The OmpA-like domain of MotY, a sodium-type flagellar protein from Vibrio parahaemolyticus serotype O3:K6, presents a binder with a chemically mixed site. Exposed leucines lie beside glutamines on its strands, while the surrounding helices and loops carry both acidic and basic side chains. A nanobody must cover the nonpolar surface while compensating the polar groups for any water it displaces.

Target sequence: YSFEDIAFTILHYERQGDQLTKASKKRLAQIADYVRHNQDIDLVLVATYTDSTDGKSESQSLSERRAESLRTYFESLGLPEDRIQVQGYGKRRPIADNGTPIGKDKNRRVVISLGRTQ

Starting nanobody: EVQLVESGGGLVQPGGSLRLSCAASGFSISGYKAIGWVRRAPGKGEELVAYIIVGFRATWYADSVKGRFTISADISKNTAYLQMNSLRVEDTAVYYCARIKRFYGGGGEYDYWGQGTLVTVSS

Predicted starting complex, target first:
């Protein structure tokens, strides 16, 4: 993978539970492998989002748990804690119509951004 | 040496606005270090209210301030700003600029702090 192919990735959750889709789990492993083999990556930024199913407080708590789970995943692979930043956004910043099941699928997501100093 | 120096605090009536500044030195705010604002009020502990990572153009806001506060940065001045609108009595606190080492659960670990600037919202 080139940096441009992997520097910005959106992953999706299953409709129920806290699991990423199978395709997203595979892509997450690809990102993790890239970061382990590329020491010029200064920061991995992980932003998590929910759909609009739950209230604001519940959605925020869920996204925070998802974000911390992803931090633990990257740390278990040996990434230093100061190279990983995670944040939960709850149901903020929808990218699709929460009034449809397909739109909710798109909103249940993780955005992973890789930063490097050129 | 990293230093963060806040300014812009003061007394304001409910519904009013203030802009806080955080002048940074010893590192560039244009990179991937998160710069944020933490507030402390008597009897309420500390709250991370907002942060920015300039290199990603990424921002985050606590629910208590979302829609009212806006964090931004001016790279040429190496300075972060917190625009606080529609201020409420419960926003009264000492506001600290901080560099965030690790964020989690509405709080964080911070490696550098400023001295703080007092914001009082009172009629």
């Amino acid at each position: 993978y080139s940096f441009e192919d992997i520097a910005f990735t959106i992953l999706h959750y299953e409709r129920q539970g806290d699991q990423l889709t199978k395709a997203s789990k595979k892509r997450l492993a690809q990102i993790a492998d890239y970061v382990r083999h590329n020491q010029d990556i200064d920061l991995v930024l992980v932003a998590t989002y929910t759909d609009s199913t739950d209230g604001k407080s519940e959605s925020q708590s869920l996204s925070e748990r998802r974000a911390e789970s992803l931090r633990t995943y990257f740390e278990s692979l040996g990434l230093p804690e100061d190279r990983i930043q995670v944040q939960g956004y709850g149901k903020r910043r929808p990218i699709a119509d929460n009034g449809t099941p397909i739109g909710k699928d798109k909103n249940r997501r993780v955005v992973i951004s890789l930063g490097r100093t050129q | 040496e990293v230093q963060l120096v806040e300014s812009g605090g003061g007394l304001v009536q409910p519904g009013g606005s203030l802009r806080l500044s955080c002048a940074a030195s010893g590192f560039s705010i244009s990179g991937y270090k998160a710069i944020g604002w933490v507030r402390r009020a008597p009897g309420k502990g500390e709250e991370l209210v907002a942060y920015i990572i300039v290199g990603f153009r990424a921002t985050w806001y606590a629910d208590s301030v979302k829609g009212r506060f806006t964090i931004s940065a001016d790279i040429s001045k190496n300075t972060a700003y917190l625009q606080m609108n529609s201020l409420r009595v419960e926003d009264t606190a000492v506001y600290y600029c901080a560099r965030i080492k690790r964020f989690y659960g509405g709080g964080g670990e911070y490696d550098y702090w400023g001295q703080g600037t007092l914001v009082t919202v009172s009629s």

Numbering is sequential along each chain and follows no antibody scheme. All structures and outcomes described here are computed, and only experiments could confirm them.

In the starting model, binder Y32 in CDR1 lies against target L43, G115 and R116, and binder I53 and F56 in CDR2 cover target L43 and L45. From CDR3, R102 forms salt bridges with target E75 and E81. Each mutant is made from, and compared with, the best design so far, called the template.

## Mutant 1: positions 28, 34 and 103

S28->T + A34->P + F103->I gives a large predicted gain and becomes the template. In CDR1, P34 rests against target Q85, whereas alanine has no stable contact; position 28 engages nothing consistently in either form. In CDR3, I103 preserves phenylalanine's packing against target Q85 and its backbone hydrogen bond to target R71, and adds a backbone bond to Q85. A better fit around this strand glutamine is a plausible cause, although no single mutation can be credited.

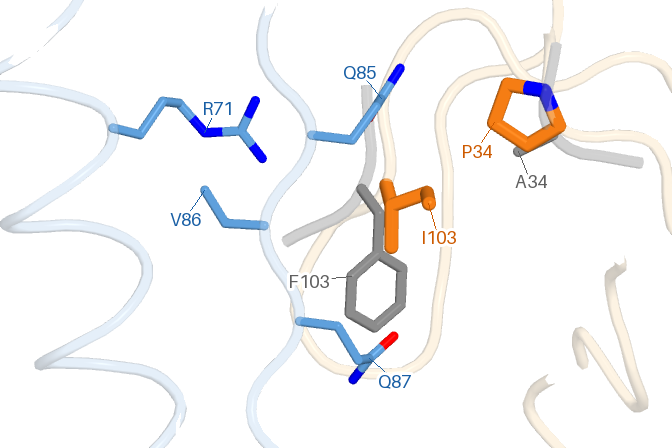
F103->I and A34->P near target R71, Q85, V86 and Q87, with old side chains gray, new ones orange and target residues blue. The close-ups each come from a single predicted structure, whose polar contacts are dashed; the text goes by what most predictions agree on, which may be fewer bonds.

## Mutant 2: positions 34, 57 and 58

With P34->A + R57->G + A58->L, the modelled interaction gets weaker, so the template stays. L58 in CDR2 packs against target L45, which alanine only grazes, but position 34 loses target Q85. Position 57 has no lasting contact before or after. Binder I53, T59 and W60 also lose contacts with target L45, R93 and Y89, respectively, suggesting that the new packing does not repay what is disturbed.

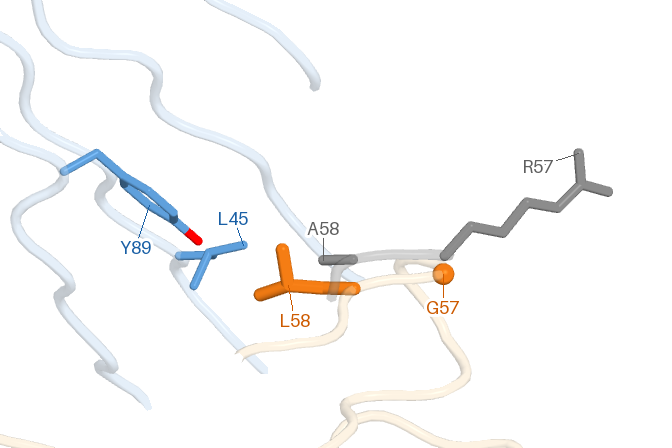
A58->L and R57->G beside target L45 and Y89.

## Mutant 3: position 58

A58->L alone scores level with the template and is not kept. Here leucine only brushes target L45 and Y89, while binder I53 loses its contact with L45, so the added bulk seems to bring little net packing. The previous loss therefore probably involves P34->A, R57->G or the combination of changes.

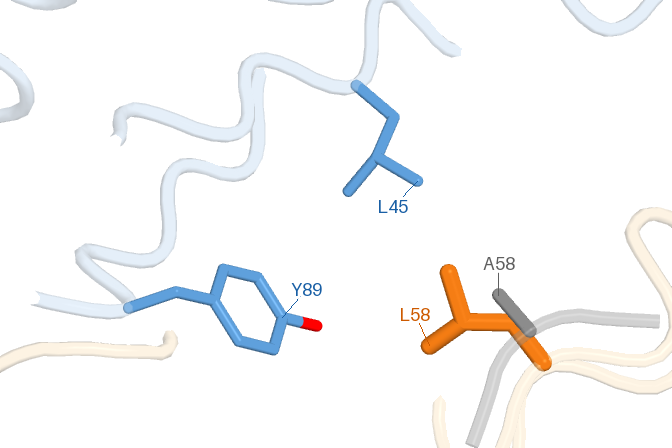
A58->L with target L45 and Y89.

## Mutant 4: positions 32, 34 and 51

Y32->S + P34->S + Y51->H scores far below the template and is discarded. In the template, Y32 lies across target D42, L43, G115 and R116, P34 meets target Q85, and Y51 in CDR2 hydrogen-bonds to target Q87. Smaller or more polar replacements may fail to fill these roles, but the mutant cannot be placed reliably on the target, so its contacts are unknown.

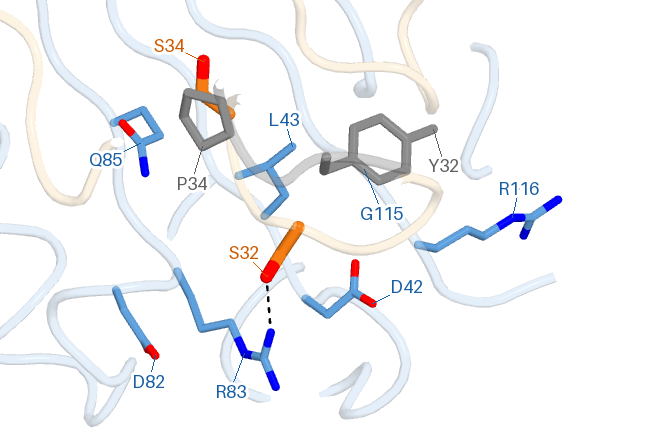
Y32->S and P34->S among target residues including D42, L43, Q85, G115 and R116.

## Mutant 5: position 103

I103->Q produces a predicted loss, and isoleucine is retained. Glutamine keeps the backbone bond to target R71, but exchanges isoleucine's packing and backbone bond at target Q85 for a side-chain hydrogen bond. Binder Y51 gains contact with Q85, while CDR2 contacts with target L45, R93 and Y89 are lost. An amide must shed water to bond at an interface, which may make this a poor exchange.

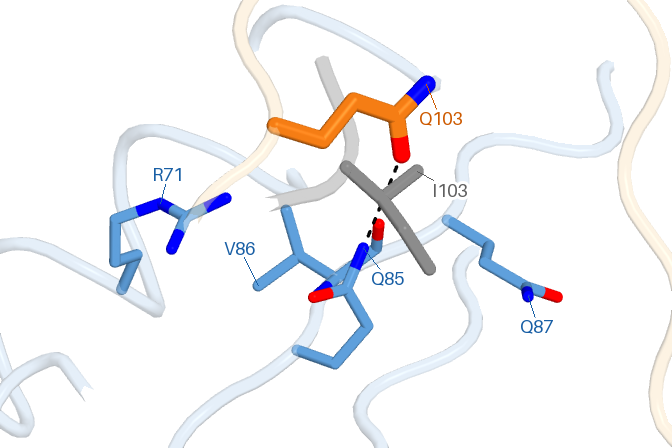
I103->Q beside target R71, Q85, V86 and Q87.

## Mutant 6: positions 59, 104 and 106

T59->S + Y104->D + G106->T leaves the modelled interaction essentially unchanged and is not carried forward. S59 in CDR2 keeps the bond to target R93, as is reasonable for a backbone contact. In CDR3, D104 replaces a glancing tyrosine contact with a negative charge near target E68, and T106 only skims the target. Binder R102 gains a salt bridge to E68 and binder G105 a backbone bond to target Q87, perhaps offsetting the repulsion.

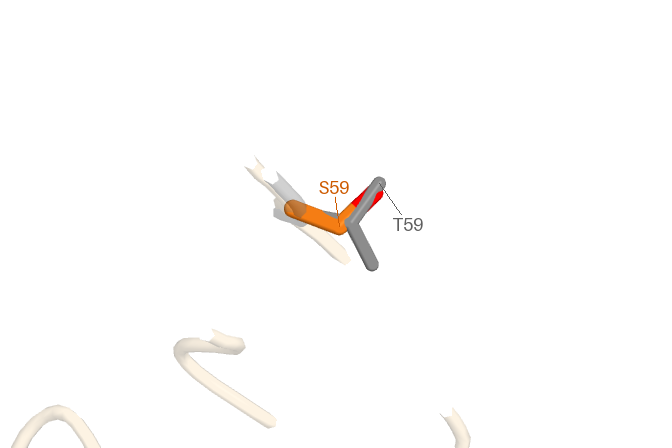
T59->S, with no target residue near enough to be drawn.

## Mutant 7: positions 32, 101 and 104

A large predicted loss follows Y32->S + K101->Q + Y104->E, and the template stands. No dependable binding geometry emerges. The mutations remove the Y32 ring from target L43 and its neighbours, and alter a CDR3 residue whose backbone bonds to target Q85. They also make CDR3 more negative near an acidic target helix. Any of these could contribute.

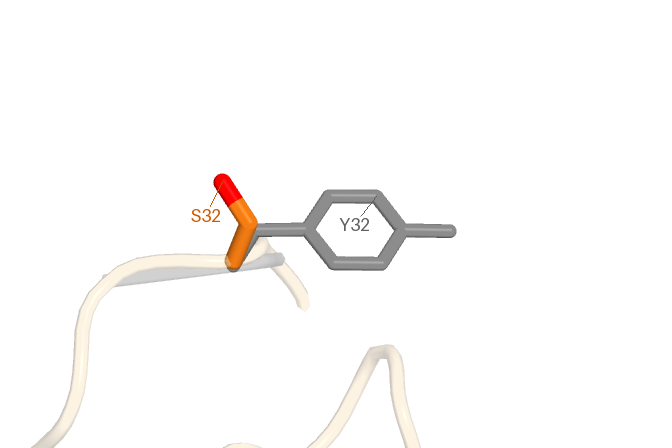
Y32->S, with the template laid onto the mutant's pose and no target residue close enough to show.

## Mutant 8: positions 53, 103 and 105

I53->V + I103->N + G105->Y makes the modelled interaction much weaker and is dropped. N103 gains side-chain hydrogen bonds to target R71, Q85, Q87 and the V86 backbone, and Y105 engages target E64, which glycine scarcely reaches. However, position 103 loses its backbone bond to Q85, binder P34 leaves Q85, and the shorter V53 keeps target L43 but not L45. Extra hydrogen bonds apparently need not repay lost packing and the cost of burying polar groups.

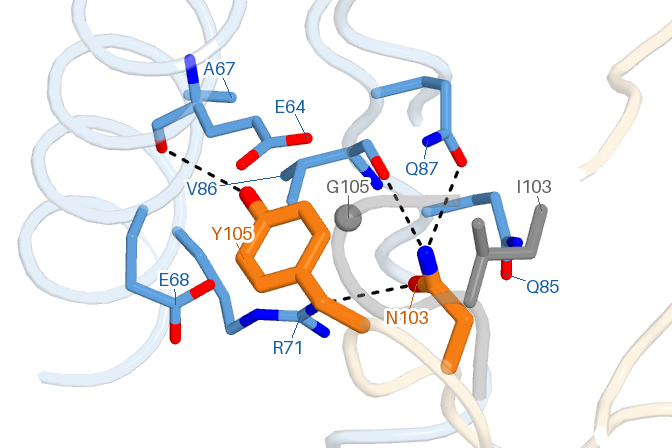
I103->N and G105->Y with target residues including E64, R71, Q85, V86 and Q87.

## Mutant 9: position 106

G106->S scores above the template and replaces it. Glycine grazes target E64 and Q87, and serine only E64, so direct contacts do not explain the gain. Elsewhere, binder T59 acquires a backbone hydrogen bond to target Y89. Serine may restrict the flexibility of CDR3 and subtly adjust how the nanobody sits.

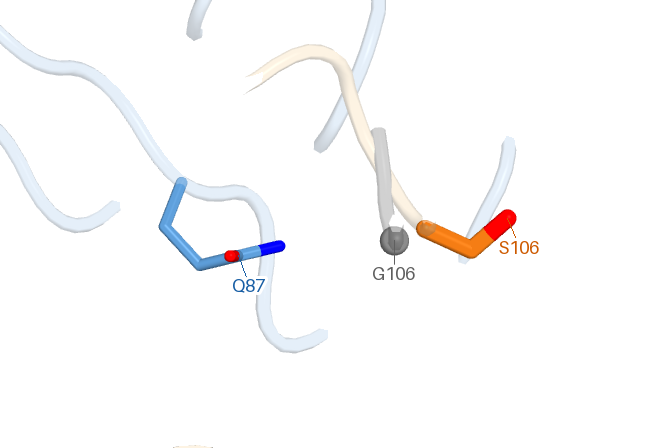
G106->S near target Q87.

## Mutant 10: positions 58, 104 and 109

The modelled interaction gets stronger with A58->L + Y104->S + E109->Y, and all three enter the template. Positions 58 and 104 remain marginal contacts, and position 109 in CDR3 has no persistent partner before or after. The main changes are indirect: binder K33 and R102 gain salt bridges to target D82 and E68, respectively, although some packing at target L45 and backbone bonds to target Y89 and R92 are lost. Better charge pairing may account for the gain, but its source is not isolated.

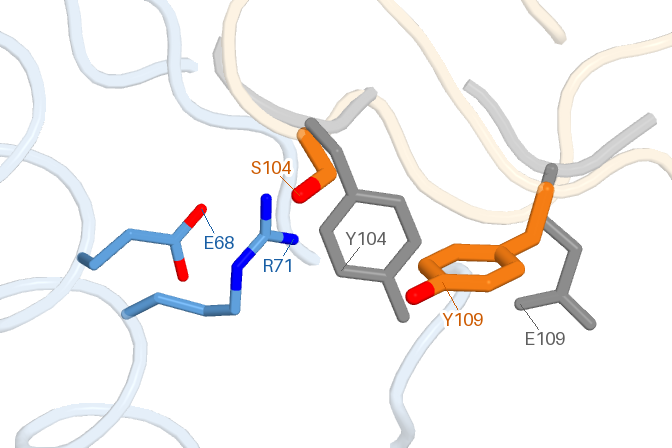
Y104->S and E109->Y with target E68 and R71.

## Mutant 11: positions 34, 104 and 107

P34->A + S104->Y + G107->H falls far below the template in the prediction and is set aside. Y104 packs against target E68, which serine hardly reaches, but A34 retains only a trace of the contact with target Q85. Binder K33 loses its salt bridge, and binder I53 and W60 lose target L43 and Y89, respectively. Like glycine, H107 makes no stable contact, so any effect it has may act through the shape of CDR3.

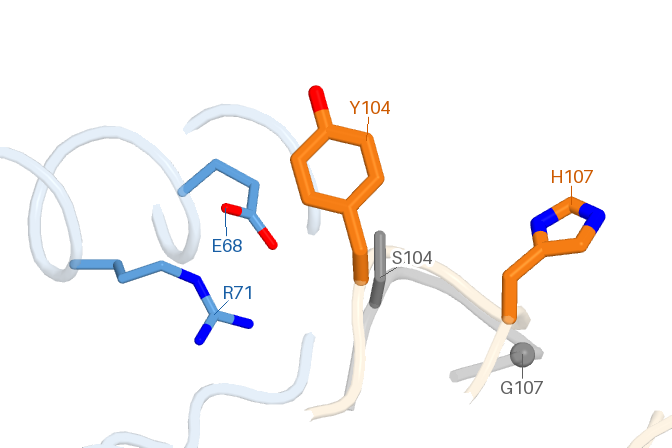
S104->Y and G107->H near target E68 and R71.

## Mutant 12: positions 34, 58 and 104

P34->A + L58->F + S104->Y yields no clear predicted change, leaving the template in place. Position 34 again loses target Q85 and Y104 meets target E68, while F58 settles against target L45 and Y89, which leucine only brushes. Comparison with mutant 11 suggests that either this aromatic packing compensates for the shared mutations, or G107->H drives much of that earlier loss.

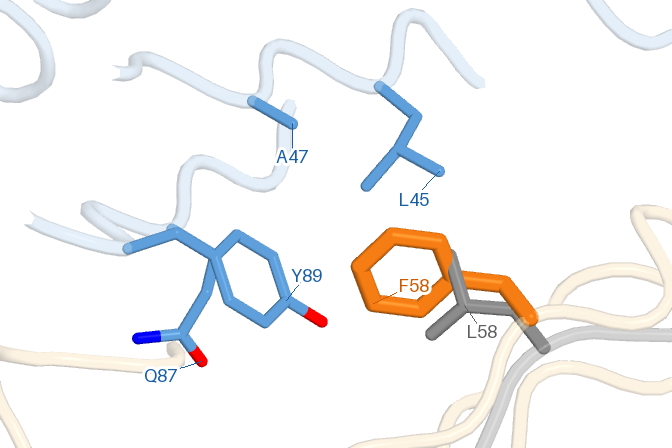
L58->F beside target L45, A47, Q87 and Y89.

## Mutant 13: positions 32, 33 and 103

Y32->Q + K33->Y + I103->S brings a large predicted loss and is not adopted. It removes the aromatic ring over target L43, the charge paired with target D82 and the nonpolar side chain against target Q85. The modelled placement is too uncertain to reveal new contacts or apportion the damage.

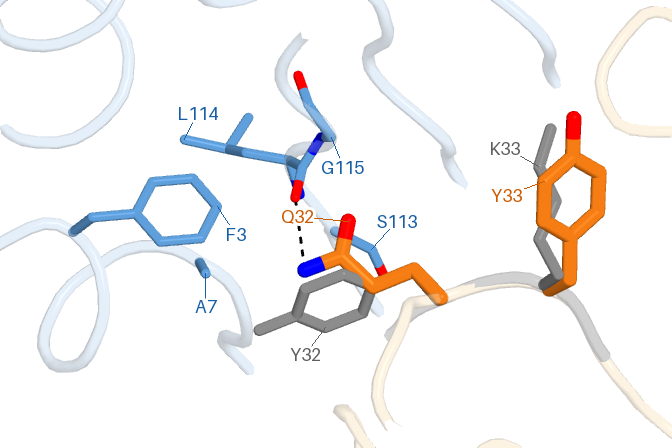
Y32->Q and K33->Y near target F3, A7, S113, L114 and G115, with the template laid onto the mutant's pose.

## Mutant 14: positions 56, 104 and 109

F56->L + S104->Y + Y109->E scores about the same as the template, which is retained. L56 still covers target L43 and L45 but lacks phenylalanine's reach to target S113, L114 and G115. Binder I53 and L58 now pack against L45, possibly compensating. Position 104 stays peripheral, and 109 remains without a stable contact.

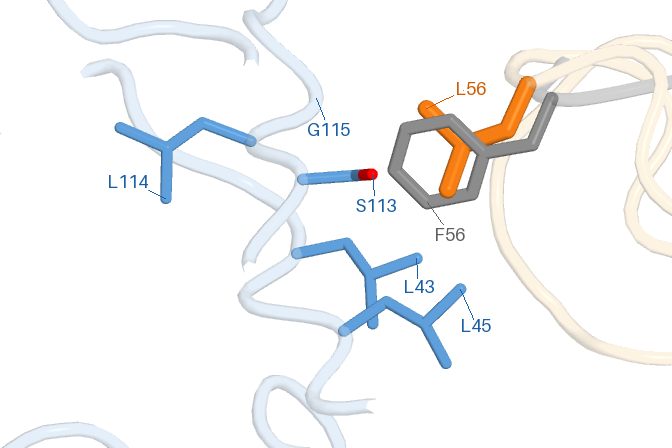
F56->L with target L43, L45, S113, L114 and G115.

## Mutant 15: position 104

S104->Q is neutral in the prediction and is not kept. Glutamine, like serine, only skirts target E68 and R71, consistent with a tolerant position at the rim of the interface.

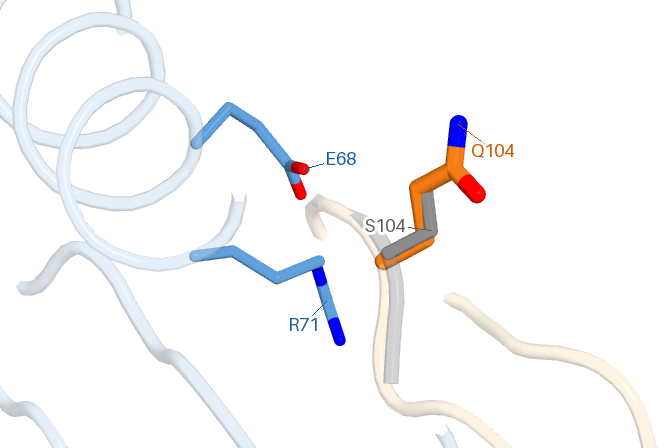
S104->Q near target E68 and R71.

## What the predictions favor

The best design is mutant 10, which scores far above the start and has a confidently predicted interface. It carries S28->T + A34->P + A58->L + F103->I + Y104->S + G106->S + E109->Y.

Final sequence: EVQLVESGGGLVQPGGSLRLSCAASGFTISGYKPIGWVRRAPGKGEELVAYIIVGFRLTWYADSVKGRFTISADISKNTAYLQMNSLRVEDTAVYYCARIKRISGSGGYYDYWGQGTLVTVSS

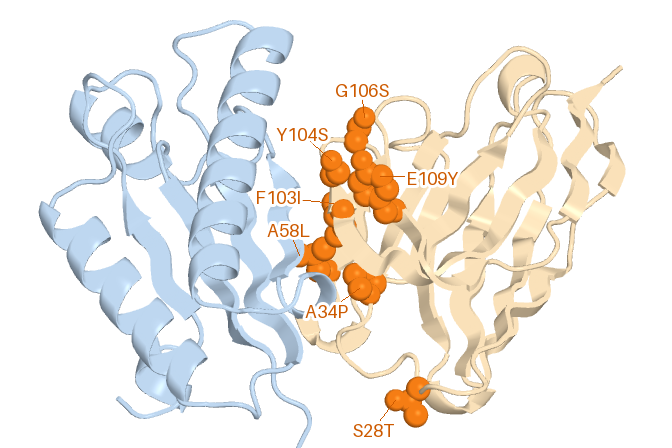
The whole final complex, with the target pale blue, the binder pale orange and side chains that differ from the start as orange spheres.

The predictions favor nonpolar cover for target L43 and L45, supplied by binder Y32, I53 and F56, with leucine tolerated at 56 in one combination. Around target Q85, they favor binder P34, backbone hydrogen bonds from K101 and I103, and a branched hydrophobic side chain at 103. Binder Y51 offers a hydrogen bond to target Q87, and W60 an aromatic surface for target Q87 and Y89. Basic side chains suit the acidic surroundings, with binder K33 facing target D82 and binder R102 facing target E68, E75 and E81. Serine is preferred to glycine at binder position 106, whereas 58 and 104 appear permissive.

The predictions argue against polar replacements for I103, even those that add hydrogen bonds, although only glutamine is tested alone. They also caution against replacing Y32: every mutant lacking it loses a reliable binding geometry, though always alongside other mutations.